Engineer: The target is an SMI1/KNR4 family protein: MGLQVIKKKMSEFNLDIRLDKNINSHQVLKKFEDENSFDISDDYKEFLNLYGECWIEEDNVFFPVLEDNPLADNGNLRLGYFYGLNNNDANIIKLKEDLSEQMPDWIIPIADGDGGDQICLGVKGEAAGKVYFWDHELTNGVKDTFLVANSFSDFIQSLFIEETADEDDEDDGILSIELDDDLLNS

The starting design is a 66-residue minibinder: GIKALFYRFEKIYRYYYRRNLTNRILGRYYRRFKREYYRGEASLAALQELYRIYLIYLERYLRRRR

The two are predicted to dock like this:
């Protein structure tokens, strides 16, 4: 049921999918769950099986957040790169290990946020199955996790493209013109 | 290497982004590089160019705002 909704929404986008079919995602995720006592939601597991590591080619993809935070722009955050299970720097397990000293133990990173922040899936207790934004610079007793969506399926359904073409051309006038060809060719 | 330098760039970008001191052009260069980085296709030269563009643009932006 949730998978059908995910497939419908993702079909609205042009996707750059990097799925290594030699990786048994079910087996890898089961081991990851067992080793950490994580409860990874089925809709996210199915997403990984179908799409793996991927990027939405449309540049300005955003999502609303249920819990406001200082980085949200009118209650919205930008979606970056979806992590996967390939043997690279976008590997969920490797990222969780790399971030383990700062990242709460009850979330895992599922997609890149701008500036090093992370879009995460809850994987323990009441948080299991919910999507969170993790501000990686607010450690040491400051609230650093913010609820985005009550399920991964809800998160995916919430994705939208912000119309920005005209605004990009006008935002920084002289500076943006100077940054393009003349500065790059000096 | 490139991972550590990119991490440092992200902290700089984020610092100014939170203060509304970036623009959509700088954001596009950052995201283009980020895609290449995660795909394993990014070069150190491309990252150095990203640093150069950002610092030049930020300096001019801050001067214009004063």
């Amino acid at each position: 049921m949730g998978l059908q909704v995910i497939k419908k929404k993702m079909s609205e986008f042009n996707l750059d999918i990097r799925l290594d079919k030699n990786i048994n995602s079910h087996q890898v995720l089961k081991k990851f769950e067992d080793e950490n006592s994580f409860d990874i939601s089925d809709d996210y597991k199915e997403f990984l099986n179908l799409y793996g590591e991927c990027w939405i080619e449309e540049d300005n993809v955003f999502f609303p957040v249920l819990e406001d935070n200082p980085l949200a722009d009118n209650g919205n955050l930008r979606l970056g790169y979806f992590y996967g299970l390939n043997n690279n720097d976008a590997n969920i397990i490797k990222l969780k290990e790399d971030l383990s000293e700062q990242m709460p133990d009850w979330i895992i990173p599922i997609a890149d946020g701008d500036g090093g922040d992370q879009i995460c899936l809850g994987v323990k207790g009441e948080a299991a199955g919910k999507v969170y934004f993790w501000d990686h610079e607010l450690t040491n007793g400051v609230k650093d996790t913010f609820l985005v969506a009550n399920s991964f399926s809800d998160f995916i359904q919430s994705l939208f493209i912000e119309e920005t073409a005209d605004e990009d051309d006008e935002d920084d006038g002289i500076l943006s013109i100077e940054l393009d060809d003349d500065l790059l060719n000096s | 290497g490139i991972k550590a330098l990119f991490y440092r760039f992200e902290k700089i970008y984020r610092y100014y982004y939170r203060r509304n001191l970036t623009n959509r052009i700088l954001g596009r260069y950052y995201r283009r590089f980020k895609r290449e980085y995660y795909r394993g296709e990014a070069s150190l030269a491309a990252l150095q160019e990203l640093y150069r563009i950002y610092l030049i643009y930020l300096e001019r932006y801050l001067r214009r705002r004063r």

How does it sit?

Analyst: Its three helices meet a largely acidic surface. Helix 1 runs past the target's G115, D117 and E137, helix 2 spans target residues including W55, Y81 and D114, and helix 3 lies against target leucines such as L175 and L179. All structures and outcomes here are computed predictions, not measurements.

Engineer: What does R14W do? In helix 1, binder R14 lies against the target's G115 and forms salt bridges with D117, D135 and E137.

Analyst: The modelled interface holds level, so the starting design remains the incumbent. Tryptophan keeps only the G115 contact. The binder repositions, and new contacts from helix 2 may offset the lost salt bridges.

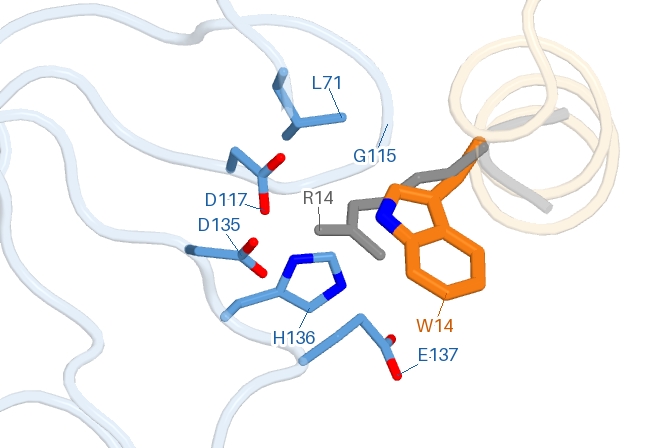
R14W near target D117, D135 and E137, with the old side chain gray, the new one orange and target residues blue. Only one of the repeated predictions is pictured each time, with dashes for its possible hydrogen bonds; the text counts only contacts that most of the models share.

Engineer: What about Y37F/R60K? Binder Y37, in helix 2, rests against target D89, while R60, in helix 3, pairs with target E178.

Analyst: There is no real change in the modelled interface, and neither substitution is kept. Phenylalanine still meets D89, while lysine trades the salt bridge for contact with target I174. The hydroxyl and that charge pair both seem dispensable.

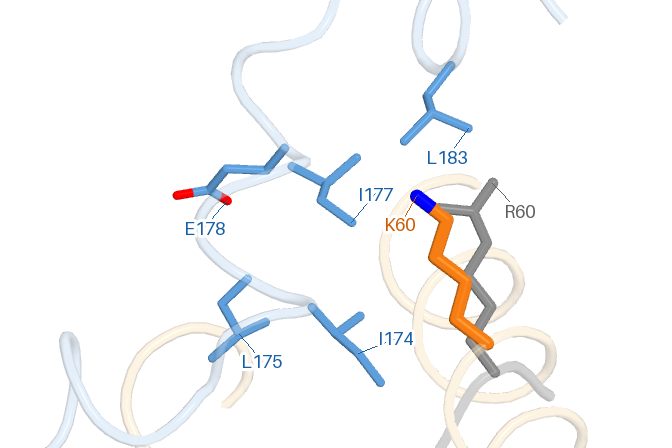
R60K near target I174, L175 and E178.

Engineer: And L26V? This helix 2 leucine has no consistent contact with the target.

Analyst: The modelled interface is essentially unchanged, and the incumbent stays. Valine makes no lasting contact either, which probably explains why the smaller side chain matters little.

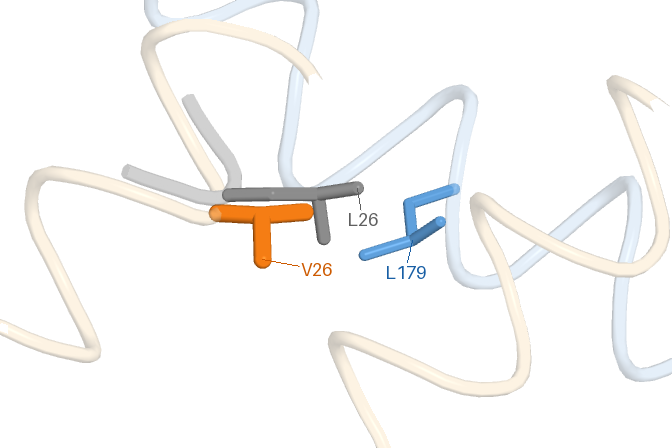
L26V with target L179.

Engineer: K3Y/E10L alters helix 1. Binder K3 pairs with target D98. E10 sits near the like-charged target D112, touches G115 and hydrogen-bonds to the G116 backbone. What happens?

Analyst: The modelled interface deteriorates sharply, and the candidate is dropped. No reliable binding arrangement emerges. Losing those polar contacts may outweigh any relief of charge repulsion, but I cannot separate the two substitutions.

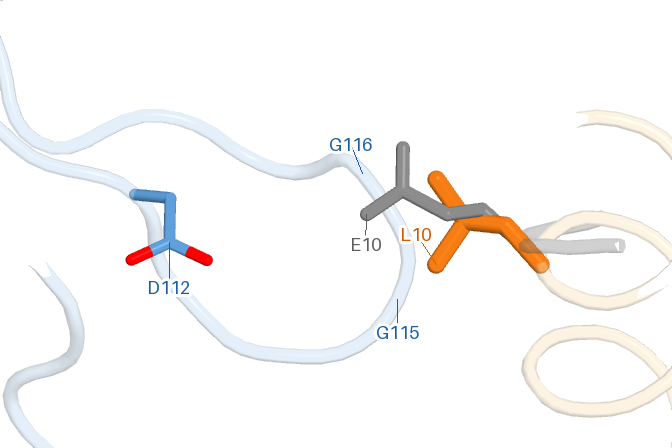
E10L near target D112, G115 and G116.

Engineer: How does Y30L fare? In helix 2, binder Y30 lies against target D114 and hydrogen-bonds to the G115 backbone.

Analyst: It leaves the modelled interface about where it was, so tyrosine stays. Leucine only grazes G115, but the binder moves and its R28 finds a salt bridge with target D59, possibly compensating.

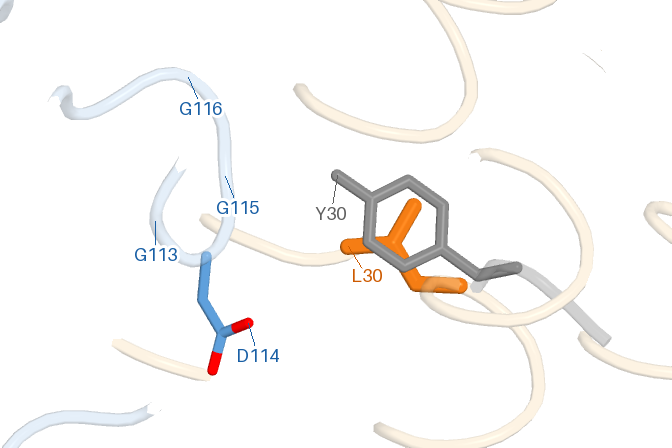
Y30L beside target D114 and G115.

Engineer: What of E10Y/K11R? Binder E10 has its contacts at target G115 and G116, and neighbouring K11 just brushes target E137.

Analyst: The modelled interface neither improves nor deteriorates appreciably, and the pair is set aside. Y10 skims target G115, G116 and H136, and R11 has no regular partner. Binder Y13 and Y17 pick up target D114. Glutamate at position 10 is apparently not essential, at least in this combination.

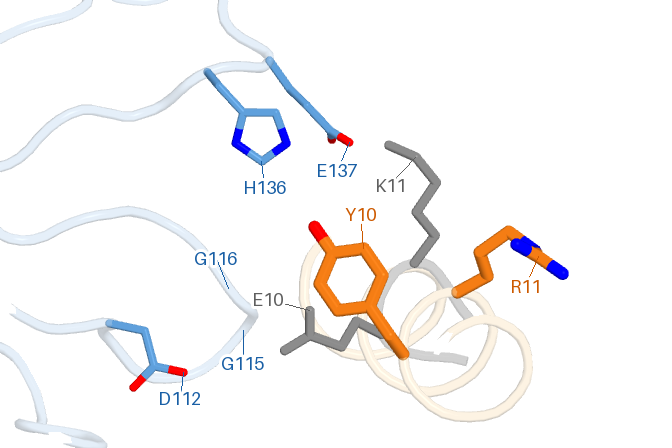
E10Y/K11R near target G115, G116, H136 and E137.

Engineer: What does R14K give, at the binder arginine that bridges to target D117, D135 and E137?

Analyst: The modelled interface improves, making this candidate the incumbent. Lysine preserves those salt bridges while letting go of G115, and binder E10 now nestles against target G116. Its compact charged tip may fit the acidic cluster more easily than arginine's broad one.

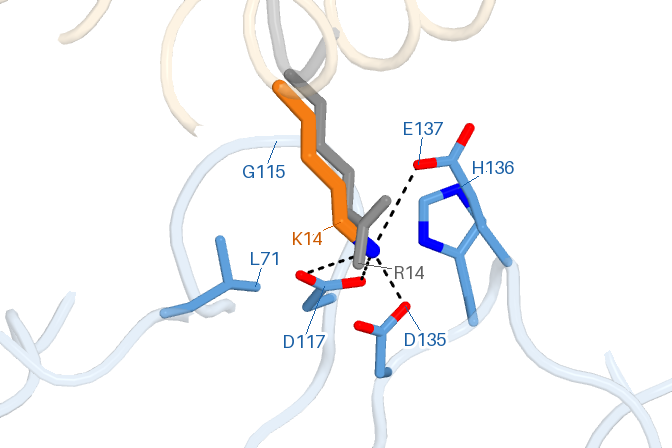
R14K at target D117, D135 and E137.

Engineer: What about I53L in helix 3? In the incumbent, binder I53 has no persistent target partner.

Analyst: The modelled interface comes out much the same, and isoleucine is retained. Leucine reaches target L175, but that hydrophobic contact seems to add little.

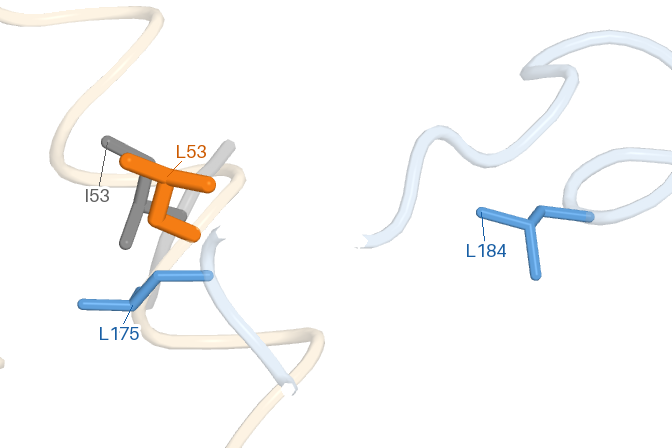
I53L near target L175 and L184.

Engineer: K14Y replaces the binder lysine paired with target D117, D135 and E137. What follows?

Analyst: The modelled interface holds steady, and lysine stays. With the binder reseated, tyrosine lies along target G115, D117, H136 and E137 and hydrogen-bonds to D135. A long side chain with a polar tip can apparently stand in for the charge.

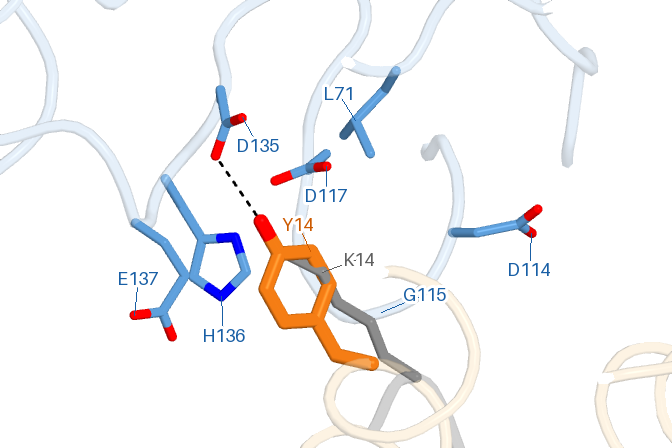
K14Y among target G115, D117, D135, H136 and E137.

Engineer: And E10L/Y38G? Binder E10 contacts target G115 and G116, while Y38, in helix 2, sits against target Y81, Y83, A90 and D112.

Analyst: This brings a large deterioration in the modelled interface, and the incumbent stands. The binder has no dependable predicted placement. Glycine removes a well-nested ring and tends to loosen helices. However, E10L appears in both candidates that lose their placement, so Y38G cannot be singled out.

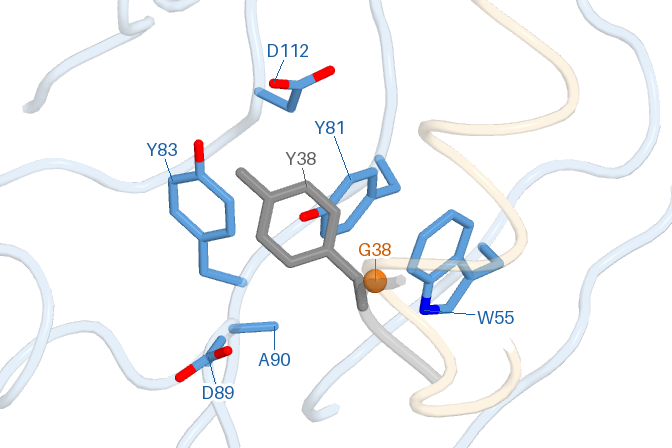
Y38G near target Y81, Y83, A90 and D112.

Engineer: How about K14N/R24I? Binder K14 engages the acidic cluster, and R24, in helix 2, touches target A165 and makes hydrogen bonds involving the backbone there and at D169.

Analyst: The modelled interface deteriorates, so both are discarded. Asparagine touches G115 and hydrogen-bonds to E137 but no longer reaches D117 or D135. Isoleucine makes only glancing contact with A165 and D169. Shorter reach at either position could be responsible.

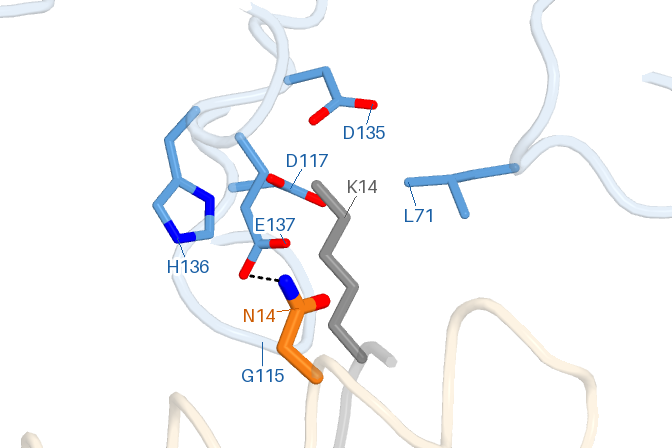
K14N near target G115, D117, D135 and E137.

Engineer: L21I/G27R changes a binder loop residue and a helix 2 residue, neither regularly touching the target. What is the result?

Analyst: Here the modelled interface improves, and the pair is carried forward in a new incumbent. I21 stays clear of the target, while R27 lies against target R78 despite their like charges. The binder resettles, its R31 leaving R78 for target W55 and its Y38 hydrogen-bonding to target Y83. Arginine also favors a helix more than glycine does, though neither substitution is tested alone.

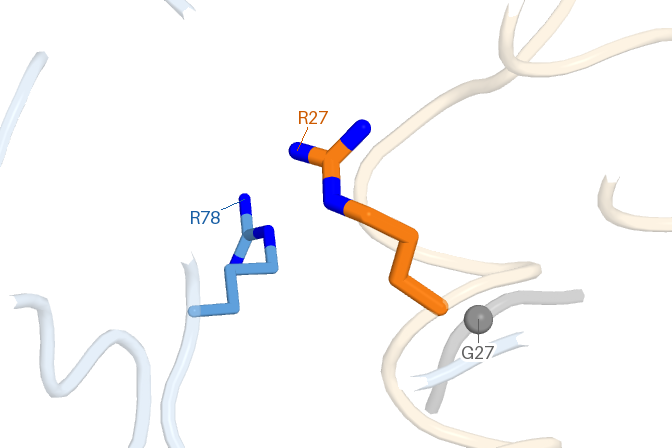
G27R beside target R78.

Engineer: What does K14I do? Binder K14 now touches target L71 as well as bridging to D117, D135 and E137.

Analyst: The modelled interface deteriorates badly, and lysine is kept. Isoleucine meets only target G115 and G116, and the displaced binder loses the link between its K3 and target D98. Charge loss alone is an insufficient explanation, since tryptophan and tyrosine are tolerated. A short, branched, nonpolar side chain probably suits this acidic site poorly.

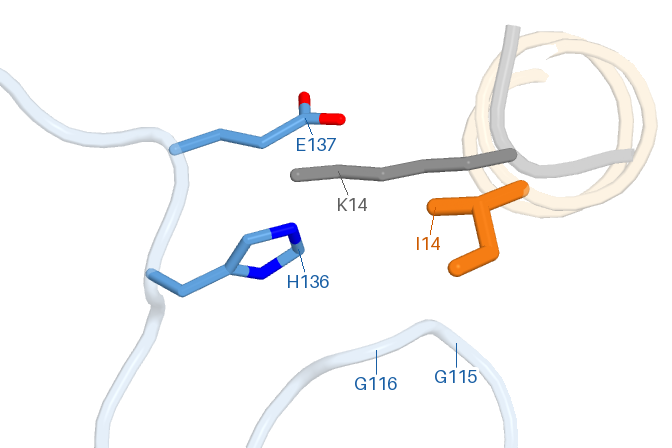
K14I near target G115, G116, H136 and E137, with the old binder laid onto the new pose.

Engineer: And R31E/L55M? Binder R31, in helix 2, rests on target W55, hydrogen-bonds to the I56 and E58 backbones and pairs with D59. Binder L55, in helix 3, has no regular target contact.

Analyst: With this pair the modelled interface deteriorates, and the incumbent remains. The binder moves, and E31 pairs with target R78 but sits near the like-charged D114. M55 stays out of contact. The charge reversal is the likelier cause, since it gives up arginine's network.

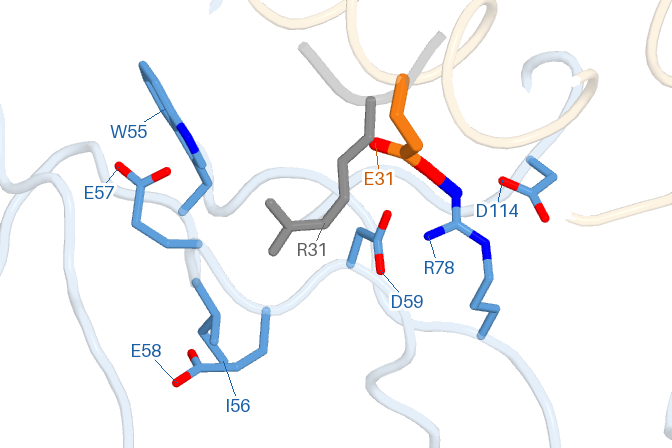
R31E near target W55, D59, R78 and D114.

Engineer: What happens with Y30N/R39E, both in helix 2? Binder Y30 contacts target D114 and G115. R39 pairs with target D16 and lies against target Y81 and the like-charged target R18.

Analyst: The modelled interface deteriorates severely, so neither is adopted. N30 scarcely reaches D114. E39 pairs with the target's R18, but D16 is lost, and in the altered arrangement binder E41 no longer pairs with that arginine. As leucine is tolerated at position 30, I suspect R39E, though asparagine may also contribute.

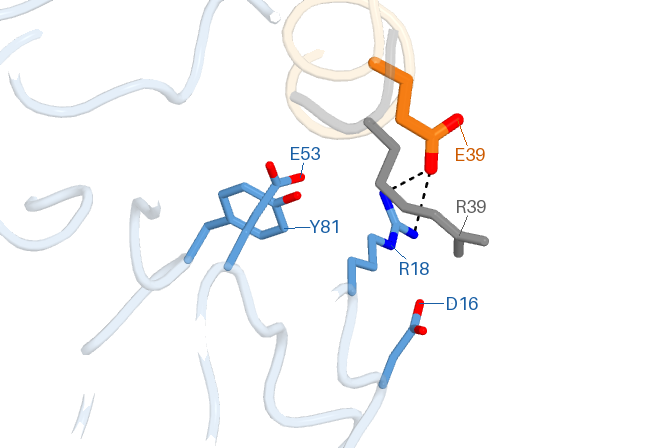
R39E near target D16, R18 and Y81.

Engineer: What about S43T/Y51F? Binder S43, in a loop, and Y51, in helix 3, have no sustained target contacts.

Analyst: The modelled interface improves, and this candidate becomes the incumbent. Neither new residue engages the target, but the binder adjusts, bringing its K3 to target D89 and its Y13 to target D114. The contacts do not explain which substitution helps; an effect on the binder's own packing is possible.

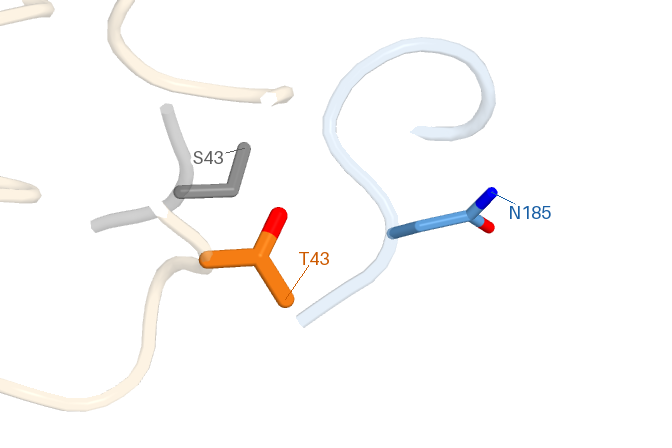
S43T with target N185.

Engineer: How does R39K fare? Binder R39 pairs with target D16 and lies alongside the target's R18.

Analyst: The modelled interface deteriorates, and arginine is retained. Lysine still touches target R18 and makes a backbone hydrogen bond there, but the D16 salt bridge disappears. Glutamate loses it too, suggesting that this position needs arginine's reach as well as its charge.

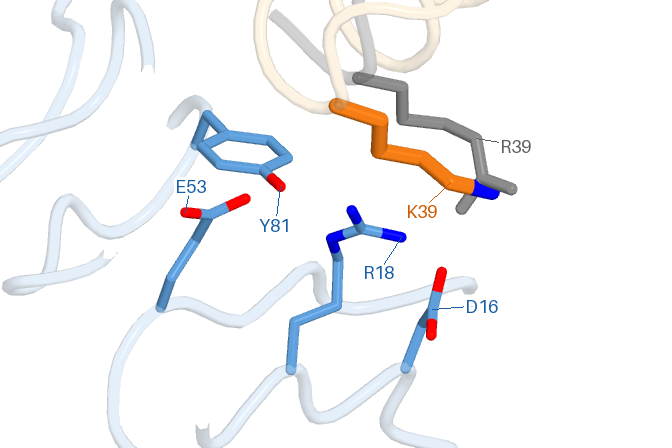
R39K near target D16 and R18.

Engineer: Which design is best overall?

Analyst: The one carrying R14K/L21I/G27R/S43T/Y51F. Its modelled interface is greatly improved over the start and is confidently predicted. Its sequence is: GIKALFYRFEKIYKYYYRRNITNRILRRYYRRFKREYYRGEATLAALQELFRIYLIYLERYLRRRR

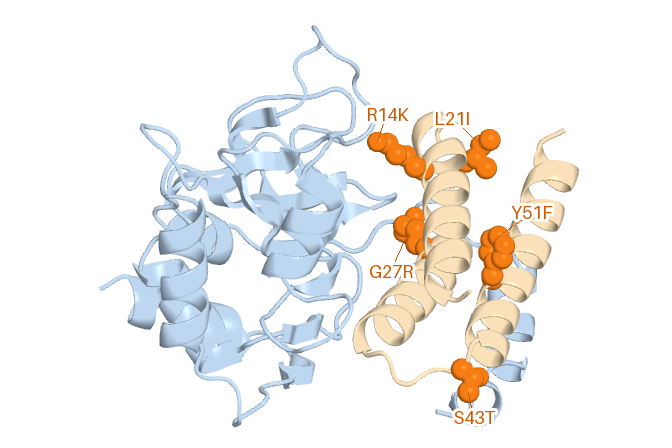
The final complex, with the target pale blue, the binder pale orange and side chains that differ from the start as orange spheres.

Engineer: What does this target want from a binder?

Analyst: The predictions favor long, positively charged side chains matched to particular acidic patches. At binder position 14, lysine serves target D117, D135 and E137, and tyrosine does about as well. Arginine is preferred at 39, reaching target D16, and probably at 31, meeting target W55 and D59. In the final model, binder R27 also reaches target T164 and D166, K34 pairs with target D112 and D114, and the Y38 ring sits against target Y81 and Y83, although their individual contributions are not isolated.

Binder positions 26 and 53 tolerate similar hydrophobic residues, and 30 accepts leucine. The predictions argue against isoleucine at 14 and lysine at 39. Less certainly, because they come in pairs, they disfavor glutamate at 31 or 39, leucine at 10, asparagine at 14 and glycine at 38.